A binder for this site has to solve two chemical problems at once: it must meet a partly hydrophobic stretch of β-strand with backbone groups free to hydrogen bond, and accommodate charges of both signs in the surrounding surface. The target is a translation elongation factor EFTu-like domain-containing protein from Actinoallomurus, possibly just one domain of it, and the binder is an antibody Fv. All structures here are computed, and every change in binding is a prediction rather than a measurement.

Target sequence: MSTHDFHFVVERVFGIAGRGTVAVGTLVSGQVTSGDTVCLHTDAGIVRVDDVWVELTGAGTDRLALLFRGLTKEDLLPGTIVRSCRD

Starting antibody: VH: QVQLVQSGGEVKKPGASVKVSCKASGYTFTDDYISWVRQAPGQGLEWMGWIDPDDGETNYEQKFQGRVTMTTDTSTGTAYMELRSLTSDDTAVYYCARVNFLSNTWIYAKVMDVWGQGTTVTVSS VL: DIQLTQSPDSLAVSLGERATINCKSSQSLFLRIFSRNALAWYQQKPGQPPKLLIYWASNRESGVPDRFSGSGSGTDFTLTISSLQAEDVAVYYCQQTRNRSKTFGGGTKVDIK

Co-folded model of the target and the binder:
Amino acid sequence: MSTHDFHFVVERVFGIAGRGTVAVGTLVSGQVTSGDTVCLHTDAGIVRVDDVWVELTGAGTDRLALLFRGLTKEDLLPGTIVRSCRD
Amino acid sequence: QVQLVQSGGEVKKPGASVKVSCKASGYTFTDDYISWVRQAPGQGLEWMGWIDPDDGETNYEQKFQGRVTMTTDTSTGTAYMELRSLTSDDTAVYYCARVNFLSNTWIYAKVMDVWGQGTTVTVSS
Amino acid sequence: DIQLTQSPDSLAVSLGERATINCKSSQSLFLRIFSRNALAWYQQKPGQPPKLLIYWASNRESGVPDRFSGSGSGTDFTLTISSLQAEDVAVYYCQQTRNRSKTFGGGTKVDIK
């Protein structure tokens, strides 16, 4: 239910050596928990990505930072939509 | 069965506008994008843009930006493409197509898997 | 903006013979996160709308005969019809699906020799 509603818009992307790639953006709706599987909606298609970690929640804001350990900076573009996966 | 049925052909004068409809059936209309593609006589396919019926988001090819408006009516399952300020260069067959997310368990391709029959728009003075 | 160049513009192939159509992209269509190339092939028979044949460069759409195959990677792609049939007379289009603009190649007309 909550994972069905998760909707996050990537605004900025940073590579962190030895850790992976961080996407900072706006949480539009729903919620995500560290360890969750999410779906990246890209211009070319949709891909499931496991083991997403919540790095940062802005105090009193809808800002969120998500760590993707298996992705590079080139794998994520600003404007990518991160959502719960449909089944 | 999934089907896209388009409105009938139209004859227009330069400077007018045309609005083509595309009635979808056989699937959940808000699940998939609708793309519009045109084909001038004897020419190849030209992508015009897409619309997401779920939230109304659109993306238009730069050539058409400012002249095209794509909309949907989710209550009827119908997509619309309006092209304004027509010239003779806009004479073409206009197709709508469903952009389906063809899947395996890990990846989904965005491809135009079902096409409407086409609508001929003729622009002549 | 990604441009696609198809070659040849037209070809004539005897029934049962192999037809080969090339598509060259101005930019790589390979996407690491998908481990796939974002290229599709469509068939358009005279008087009909286009029909999807191949996606992700080499994946055959359901109901498409085994004689159709796609190959290639990066910027160079090929559609092969291993044994041309009469019903394969059509124009074939490649399409890049990498970015928001879903541009098509110029088309390749296939006729029976």
């Amino acid at each position: 239910m909550s994972t069905h509603d998760f909707h996050f818009v990537v605004e900025r992307v940073f590579g962190i050596a030895g850790r992976g790639t961080v996407a900072v953006g706006t949480l539009v709706s729903g919620q995500v928990t560290s360890g969750d599987t999410v779906c990246l909606h890209t211009d070319a298609g949709i891909v499931r990505v496991d083991d997403v970690w919540v790095e940062l929640t802005g105090a009193g804001t809808d800002r969120l930072a998500l760590l993707f350990r298996g992705l590079t900076k080139e794998d994520l573009l600003p404007g990518t939509i991160v959502r719960s996966c449909r089944d | 069965q999934v089907q896209l049925v388009q409105s009938g052909g139209e004859v227009k004068k330069p400077g007018a506008s045309v609005k083509v409809s595309c009635k979808a059936s056989g699937y959940t209309f808000t699940d998939d994008y609708i793309s519009w593609v045109r084909q001038a006589p004897g020419q190849g396919l030209e992508w015009m843009g897409w619309i997401d019926p779920d939230d109304g988001e659109t993306n238009y090819e730069q050539k058409f930006q400012g002249r095209v408006t794509m909309t949907t009516d989710t209550s009827t399952g119908t997509a619309y493409m309006e092209l304004r300020s027509l010239t003779s260069d806009d004479t073409a067959v206009y197709y709508c197509a469903r952009v389906n997310f063809l899947s395996n368990t890990w990846i989904y391709a965005k491809v135009m898997d079902v096409w409407g029959q086409g609508t001929t728009v003729t622009v002549s003075s | 903006d990604i441009q696609l160049t198809q070659s040849p513009d037209s070809l004539a192939v005897s029934l049962g013979e192999r037809a080969t159509i090339n598509c060259k992209s101005s930019q790589s269509l390979f996407l690491r996160i998908f481990s796939r190339n974002a290229l599709a092939w469509y068939q358009q028979k005279p008087g009909q709308p286009p029909k999807l044949l191949i996606y992700w460069a080499s994946n055959r759409e359901s109901g498409v005969p085994d004689r159709f195959s796609g190959s290639g990677s990066g910027t160079d792609f090929t559609l092969t019809i291993s044994s041309l049939q009469a019903e394969d007379v059509a124009v074939y289009y490649c399409q890049q699906t990498r970015n928001r603009s879903k541009t098509f190649g110029g088309g390749t007309k296939v006729d029976i020799k």

Numbering runs sequentially along each chain. Mutations and residues marked heavy or light belong to the antibody; all other residues are the target's.

At the start, heavy CDR-H3 lies along the target strand from Gly45 to Arg48. Light CDR-L1 reaches across it to Asp75, light CDR-L3 meets the loop at Asp43, and heavy Asp31 pairs with Arg86. This antibody is the current lead, and each design builds on, and is compared with, the lead of the moment.

The first design is heavy W106D+K110Y. Heavy Trp106 makes a backbone-to-backbone hydrogen bond with Arg48, while heavy Lys110 bonds to the Thr42 backbone and rests on Ala44 and Gly45. Predicted binding is greatly improved, and this becomes the current lead. Both bonds survive, heavy Tyr110 spreads across Asp43 through Ile46, and light Leu31 settles against Ala44. The ring probably covers this turn better, and an acid may suit Arg48, though their contributions cannot be separated.

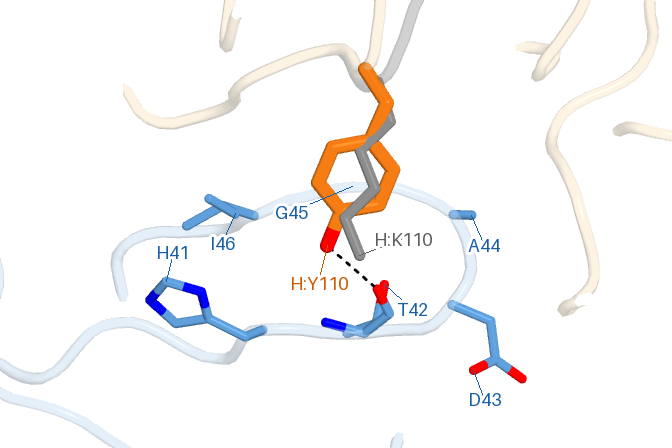
Heavy K110Y beside target His41 through Ile46, with the old side chain gray, the new one orange and target residues blue. The close-ups each come from a single predicted structure, whose polar contacts are dashed; a bond that most other predictions lack is treated as absent in the text.

Light I33R+F34I changes two CDR-L1 neighbors. Light Ile33 touches Val47, Leu71 and Asp75, and light Phe34 covers Ala44 through Val47. The design comes out far behind in the prediction. No reliable bound structure emerges, but a charge and a smaller side chain plausibly fit this hydrophobic patch poorly.

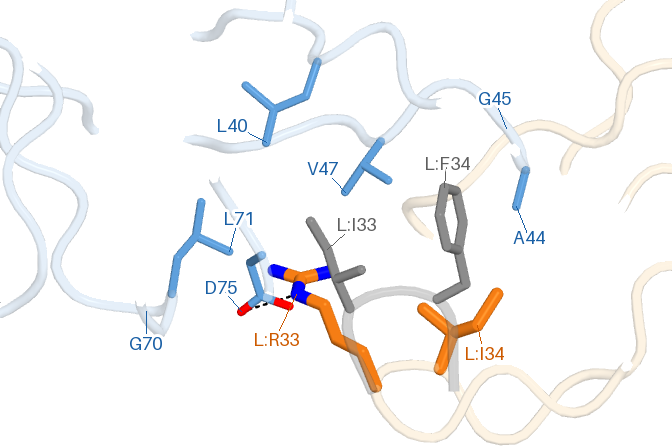
Light I33R+F34I with target Ala44, Gly45, Val47, Leu71 and Asp75.

Next comes heavy Y33I with light R32Y. Heavy Tyr33 only grazes His41, whereas light Arg32 bonds to the Gly70 backbone and forms a salt bridge with Asp75. Predicted affinity is much lower. Heavy Ile33 finds no steady partner, and light Tyr32 just brushes Glu74 and Asp75. The light Ile33 backbone gains a bond to Asp75, but heavy Tyr110 loses its bond to Thr42. The missing salt bridge is a likely cost.

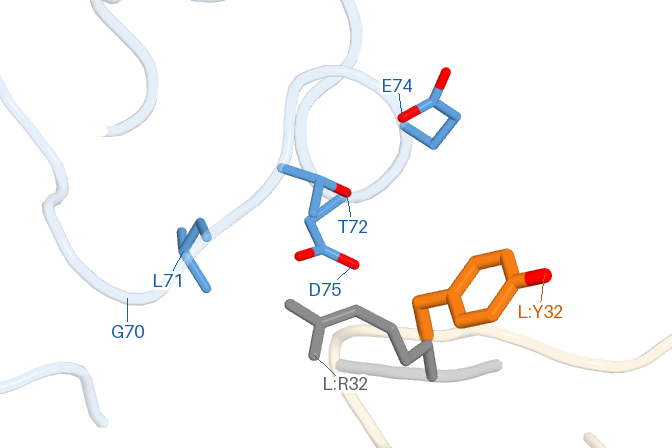
Light R32Y near target Gly70, Leu71, Glu74 and Asp75.

Light I33V+W56L trims the isoleucine on Val47, Leu71 and Asp75, along with a tryptophan at the edge of Ala44. By the model, this antibody is far less likely to bind. Its placement is uncertain, so lost hydrophobic packing is only a guess at the cause.

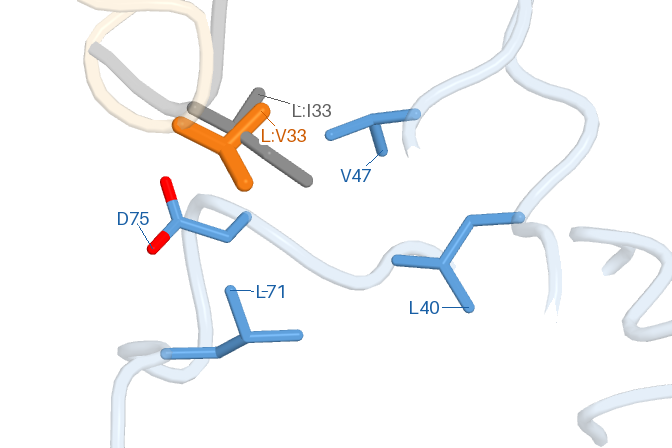
Light I33V among target Leu40, Val47, Leu71 and Asp75.

Heavy D54R with light F34Y reverses a charge paired with Arg86 and adds a hydroxyl to the ring over Ala44 through Val47. The pair is predicted to be severely damaging. The model cannot settle on a complex; repulsion from Arg86 or a poorly accommodated hydroxyl could be responsible.

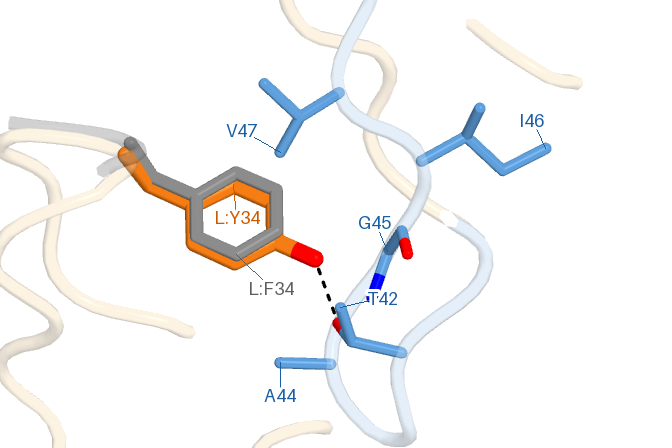
Light F34Y beside target Thr42 and Ala44 through Val47.

In heavy F101V with light L31M, the original residues lean on Ile46 and Ala44, respectively. Predicted binding is sharply reduced. Both replacements keep those partners and heavy Leu102 reaches Arg86, but heavy Ile107 leaves Val47. A smaller side chain may support CDR-H3 less well.

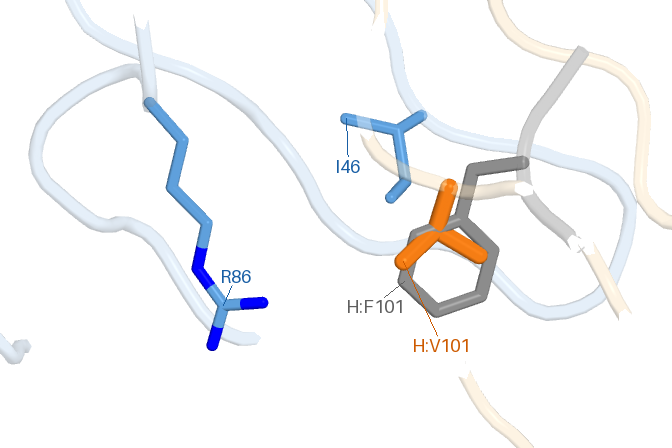
Heavy F101V with target Ile46 and Arg86.

Heavy Y108W+Y110T alters the tyrosine that lies against Ile46, backbone bonded to backbone, and the one spanning the turn after Thr42. It comes out behind in the prediction. Heavy Trp108 keeps its hold and adds Cys39, but heavy Thr110 offers only a bond to the Ala44 backbone, and light Leu31 loses Ala44. Reduced coverage of the turn probably outweighs any gain.

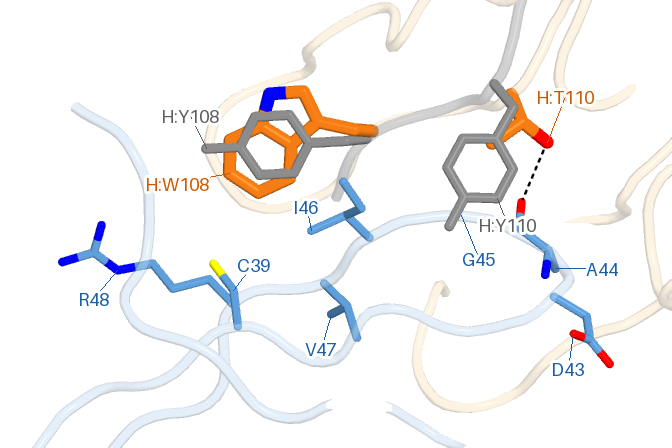
Heavy Y108W+Y110T with target Cys39 and Asp43 through Arg48.

Heavy D106E with light L31Q lengthens the acid whose backbone bonds to Arg48 and makes the leucine on Ala44 polar. Predicted affinity is lower. Both contacts persist, heavy Glu106 also rests against Arg48, and heavy Tyr33 bonds to His41, while light Arg100 slips off Asp43. These shifts do not clearly explain the result.

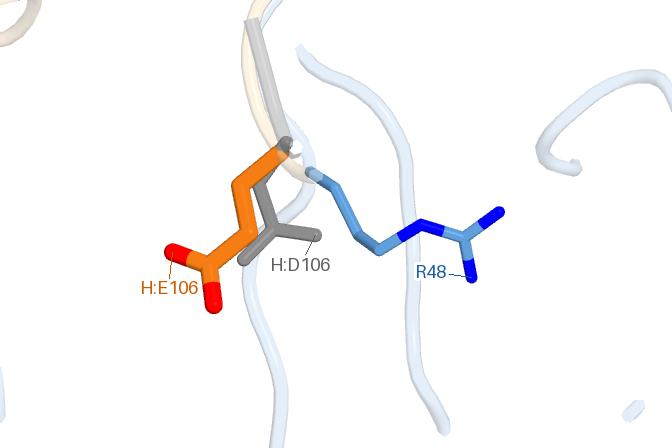
Heavy D106E next to target Arg48.

Heavy I107V with light R32V shortens a side chain on Val47 and replaces the arginine holding Gly70 and Asp75. The model finds this design less likely to bind. Heavy Val107 still meets Val47, but light Val32 has no lasting contact, which points toward the lost polar interactions.

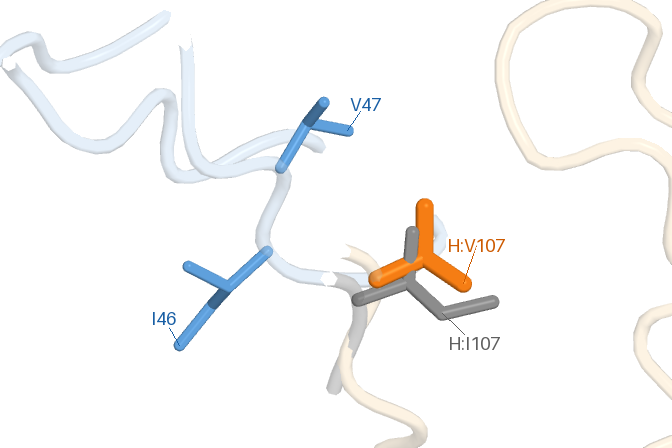
Heavy I107V beside target Ile46 and Val47.

Light I33P+W56D revisits the isoleucine against Val47, Leu71 and Asp75 and the tryptophan skimming Ala44. Predicted binding is greatly reduced. There is no dependable structure to inspect, though proline could both sacrifice packing and distort the loop.

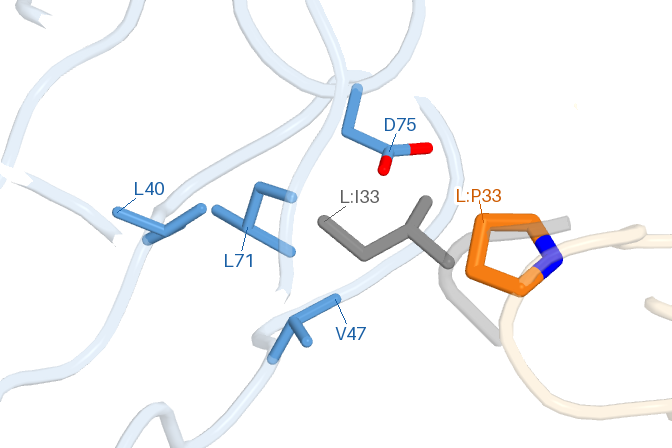
Light I33P with target Leu40, Val47, Leu71 and Asp75.

Heavy F101M with light F34L exchanges two rings, one on Ile46 and one across Ala44 through Val47, for aliphatic side chains. The design falls far behind in the prediction. Heavy Met101 still reaches Ile46, but light Leu34 retains only Ala44. Hydrophobicity alone seems insufficient without the ring's breadth.

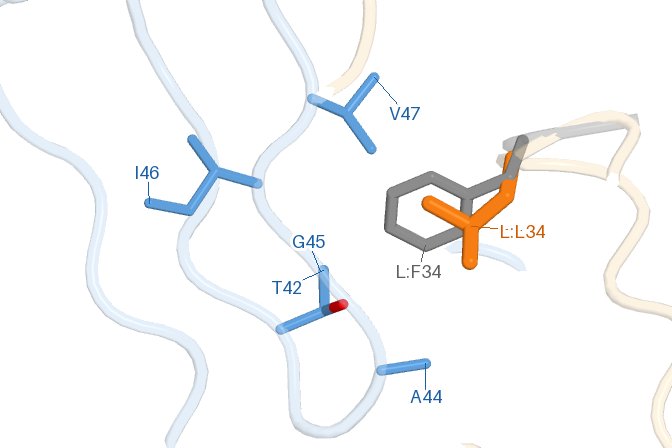
Light F34L near target Thr42 and Ala44 through Val47.

Light R98A+R100E takes two arginines from CDR-L3, the first faintly touching Asp43 and Ala44 and the second lying against Asp43. Predicted affinity drops steeply. Light Ala98 remains peripheral, while light Glu100 puts a negative charge beside Asp43, making repulsion the likely problem.

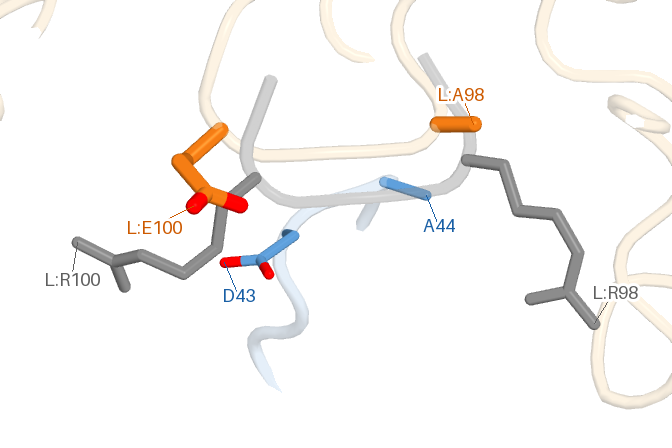
Light R98A+R100E facing target Asp43 and Ala44.

Heavy Y110F with light F34L removes the hydroxyl from the tyrosine bonded to Thr42 and the ring that covers Ala44 through Val47. This is predicted to be highly damaging. No convincing complex forms in the model, perhaps because both mutations weaken the grip on the same stretch.

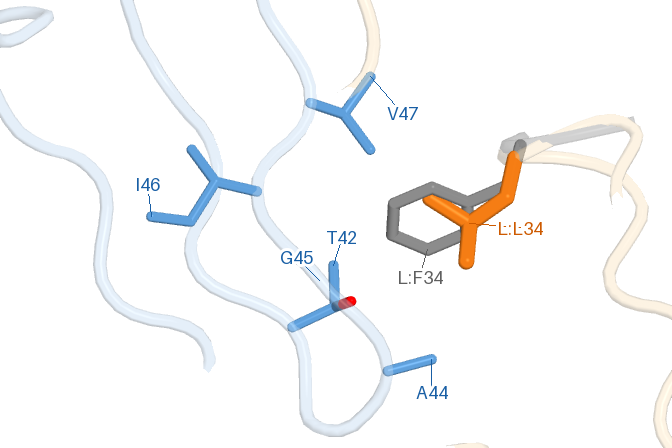
Light F34L with target Thr42, Ala44, Gly45, Ile46 and Val47.

Heavy D106P+Y110I changes the residue backbone-bonded to Arg48 and the tyrosine reaching from Thr42 to Ile46. Predicted binding is reduced. Heavy Pro106 keeps the backbone bond, but heavy Ile110 touches only Ala44 and Gly45. Losing the Thr42 bond and some coverage may account for it.

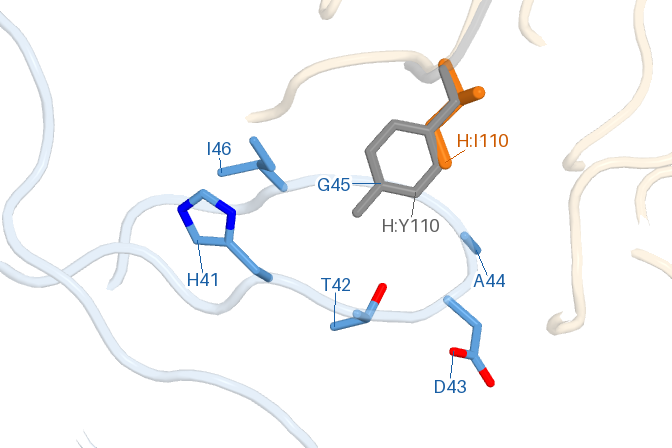
Heavy Y110I alongside target His41 through Ile46.

Light R32L+T97N replaces the arginine at Gly70 and Asp75, plus a threonine on the fringe of Asp43 and Ala44. The antibody is much less likely to bind, by the model. Light Asn97 gains a bond to the Ala44 backbone, but light Leu32 merely grazes Asp75. Again, a neutral residue seems a poor substitute for the arginine.

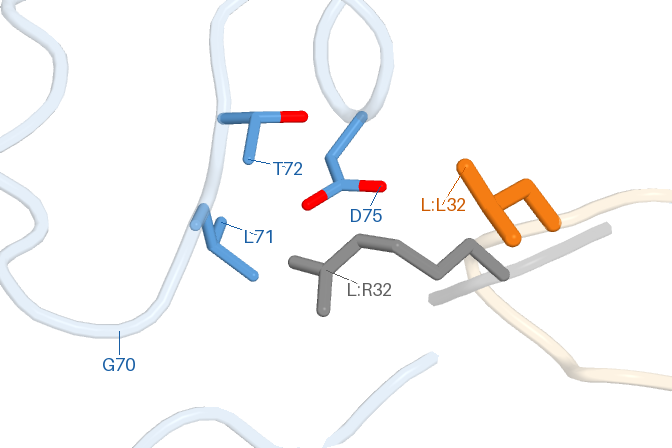
Light R32L near target Gly70, Leu71, Thr72 and Asp75.

Heavy Y33D+Y110F changes one tyrosine that brushes His41 and another that bonds to Thr42 and covers the turn. Predicted affinity is lower. Heavy Asp33 makes no steady contact, heavy Phe110 only skims Ala44 and Gly45, and light Leu31 leaves Ala44. The tyrosine hydroxyl may be what seats the ring on the turn.

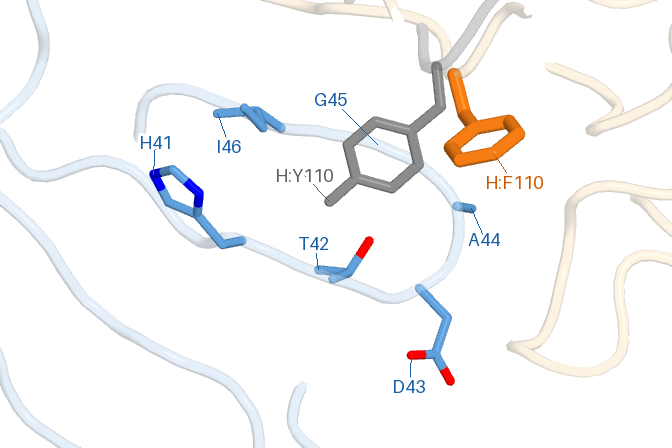
Heavy Y110F beside target His41 through Ile46.

Heavy D55Y with light A38Q enlarges a CDR-H2 residue with no regular partner and an alanine hardly touching Ala44. The design comes out ahead in the prediction and becomes the current lead. Heavy Tyr55 lies against His7 and Arg83, and light Gln38 meets Ala44 as light Leu31 leaves it. Heavy Tyr33 and heavy Glu57 gain hydrogen bonds to His41 and His7, respectively. The wider footprint probably helps, though either mutation could be responsible.

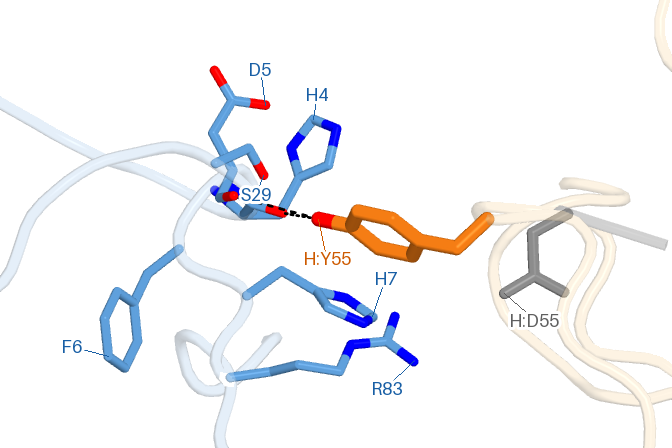
Heavy D55Y with target His7, Ser29 and Arg83.

Heavy D54E with light N99T lengthens an acid now paired with Arg83 and swaps an asparagine at the margin of Asp43. Predicted binding is essentially unchanged, and the current lead stays. Heavy Glu54 pairs with Arg86 instead, and light Thr99 remains marginal, suggesting an even trade of salt bridges.

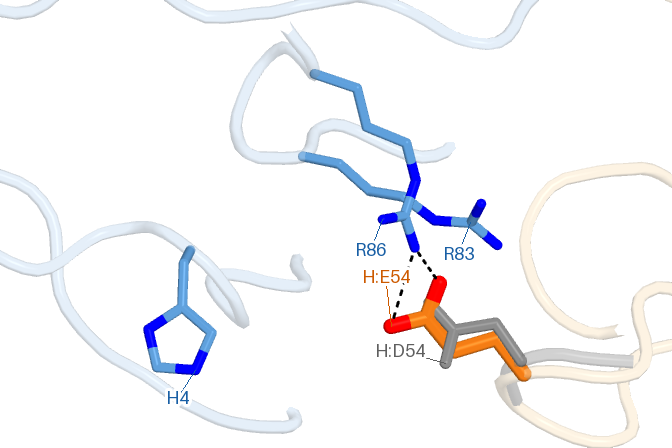
Heavy D54E near target His4, Arg83 and Arg86.

The best design overall carries heavy W106D+K110Y+D55Y and light A38Q. Its predicted binding is far better than the starting antibody's, although confidence in the modelled interface is only moderate.

Final antibody: VH: QVQLVQSGGEVKKPGASVKVSCKASGYTFTDDYISWVRQAPGQGLEWMGWIDPDYGETNYEQKFQGRVTMTTDTSTGTAYMELRSLTSDDTAVYYCARVNFLSNTDIYAYVMDVWGQGTTVTVSS VL: DIQLTQSPDSLAVSLGERATINCKSSQSLFLRIFSRNQLAWYQQKPGQPPKLLIYWASNRESGVPDRFSGSGSGTDFTLTISSLQAEDVAVYYCQQTRNRSKTFGGGTKVDIK

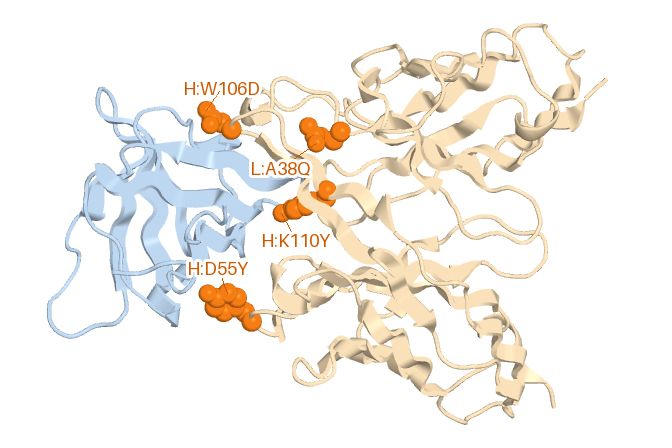
The final complex, with the target pale blue, the antibody pale orange and side chains that differ from the start as orange spheres.

The predictions favor a binder that pairs backbones with the target strand and covers its side chains, with the caution that every mutation was tried alongside another. Heavy positions 106 and 108 supply the backbone bonds to Arg48 and Ile46. Heavy 110 does best as tyrosine, bonding to the Thr42 backbone and covering the turn. Heavy Phe101, heavy Ile107, light Ile33 and light Phe34 provide the hydrophobic surface for Ile46, Val47 and Leu71.

Around that core, the model prefers complementary charges: light Arg32 for Asp75, light Arg100 near Asp43, and acids at heavy 31, 52 and 54 for Arg83 and Arg86. Heavy Tyr55 against His7 and Arg83, together with light Gln38 on Ala44, extends the interface. The changes to avoid, by these predictions, are shrinking the hydrophobic contacts or making them polar, giving up the heavy Tyr110 hydroxyl or the light Arg32 charge, and placing like charges face to face.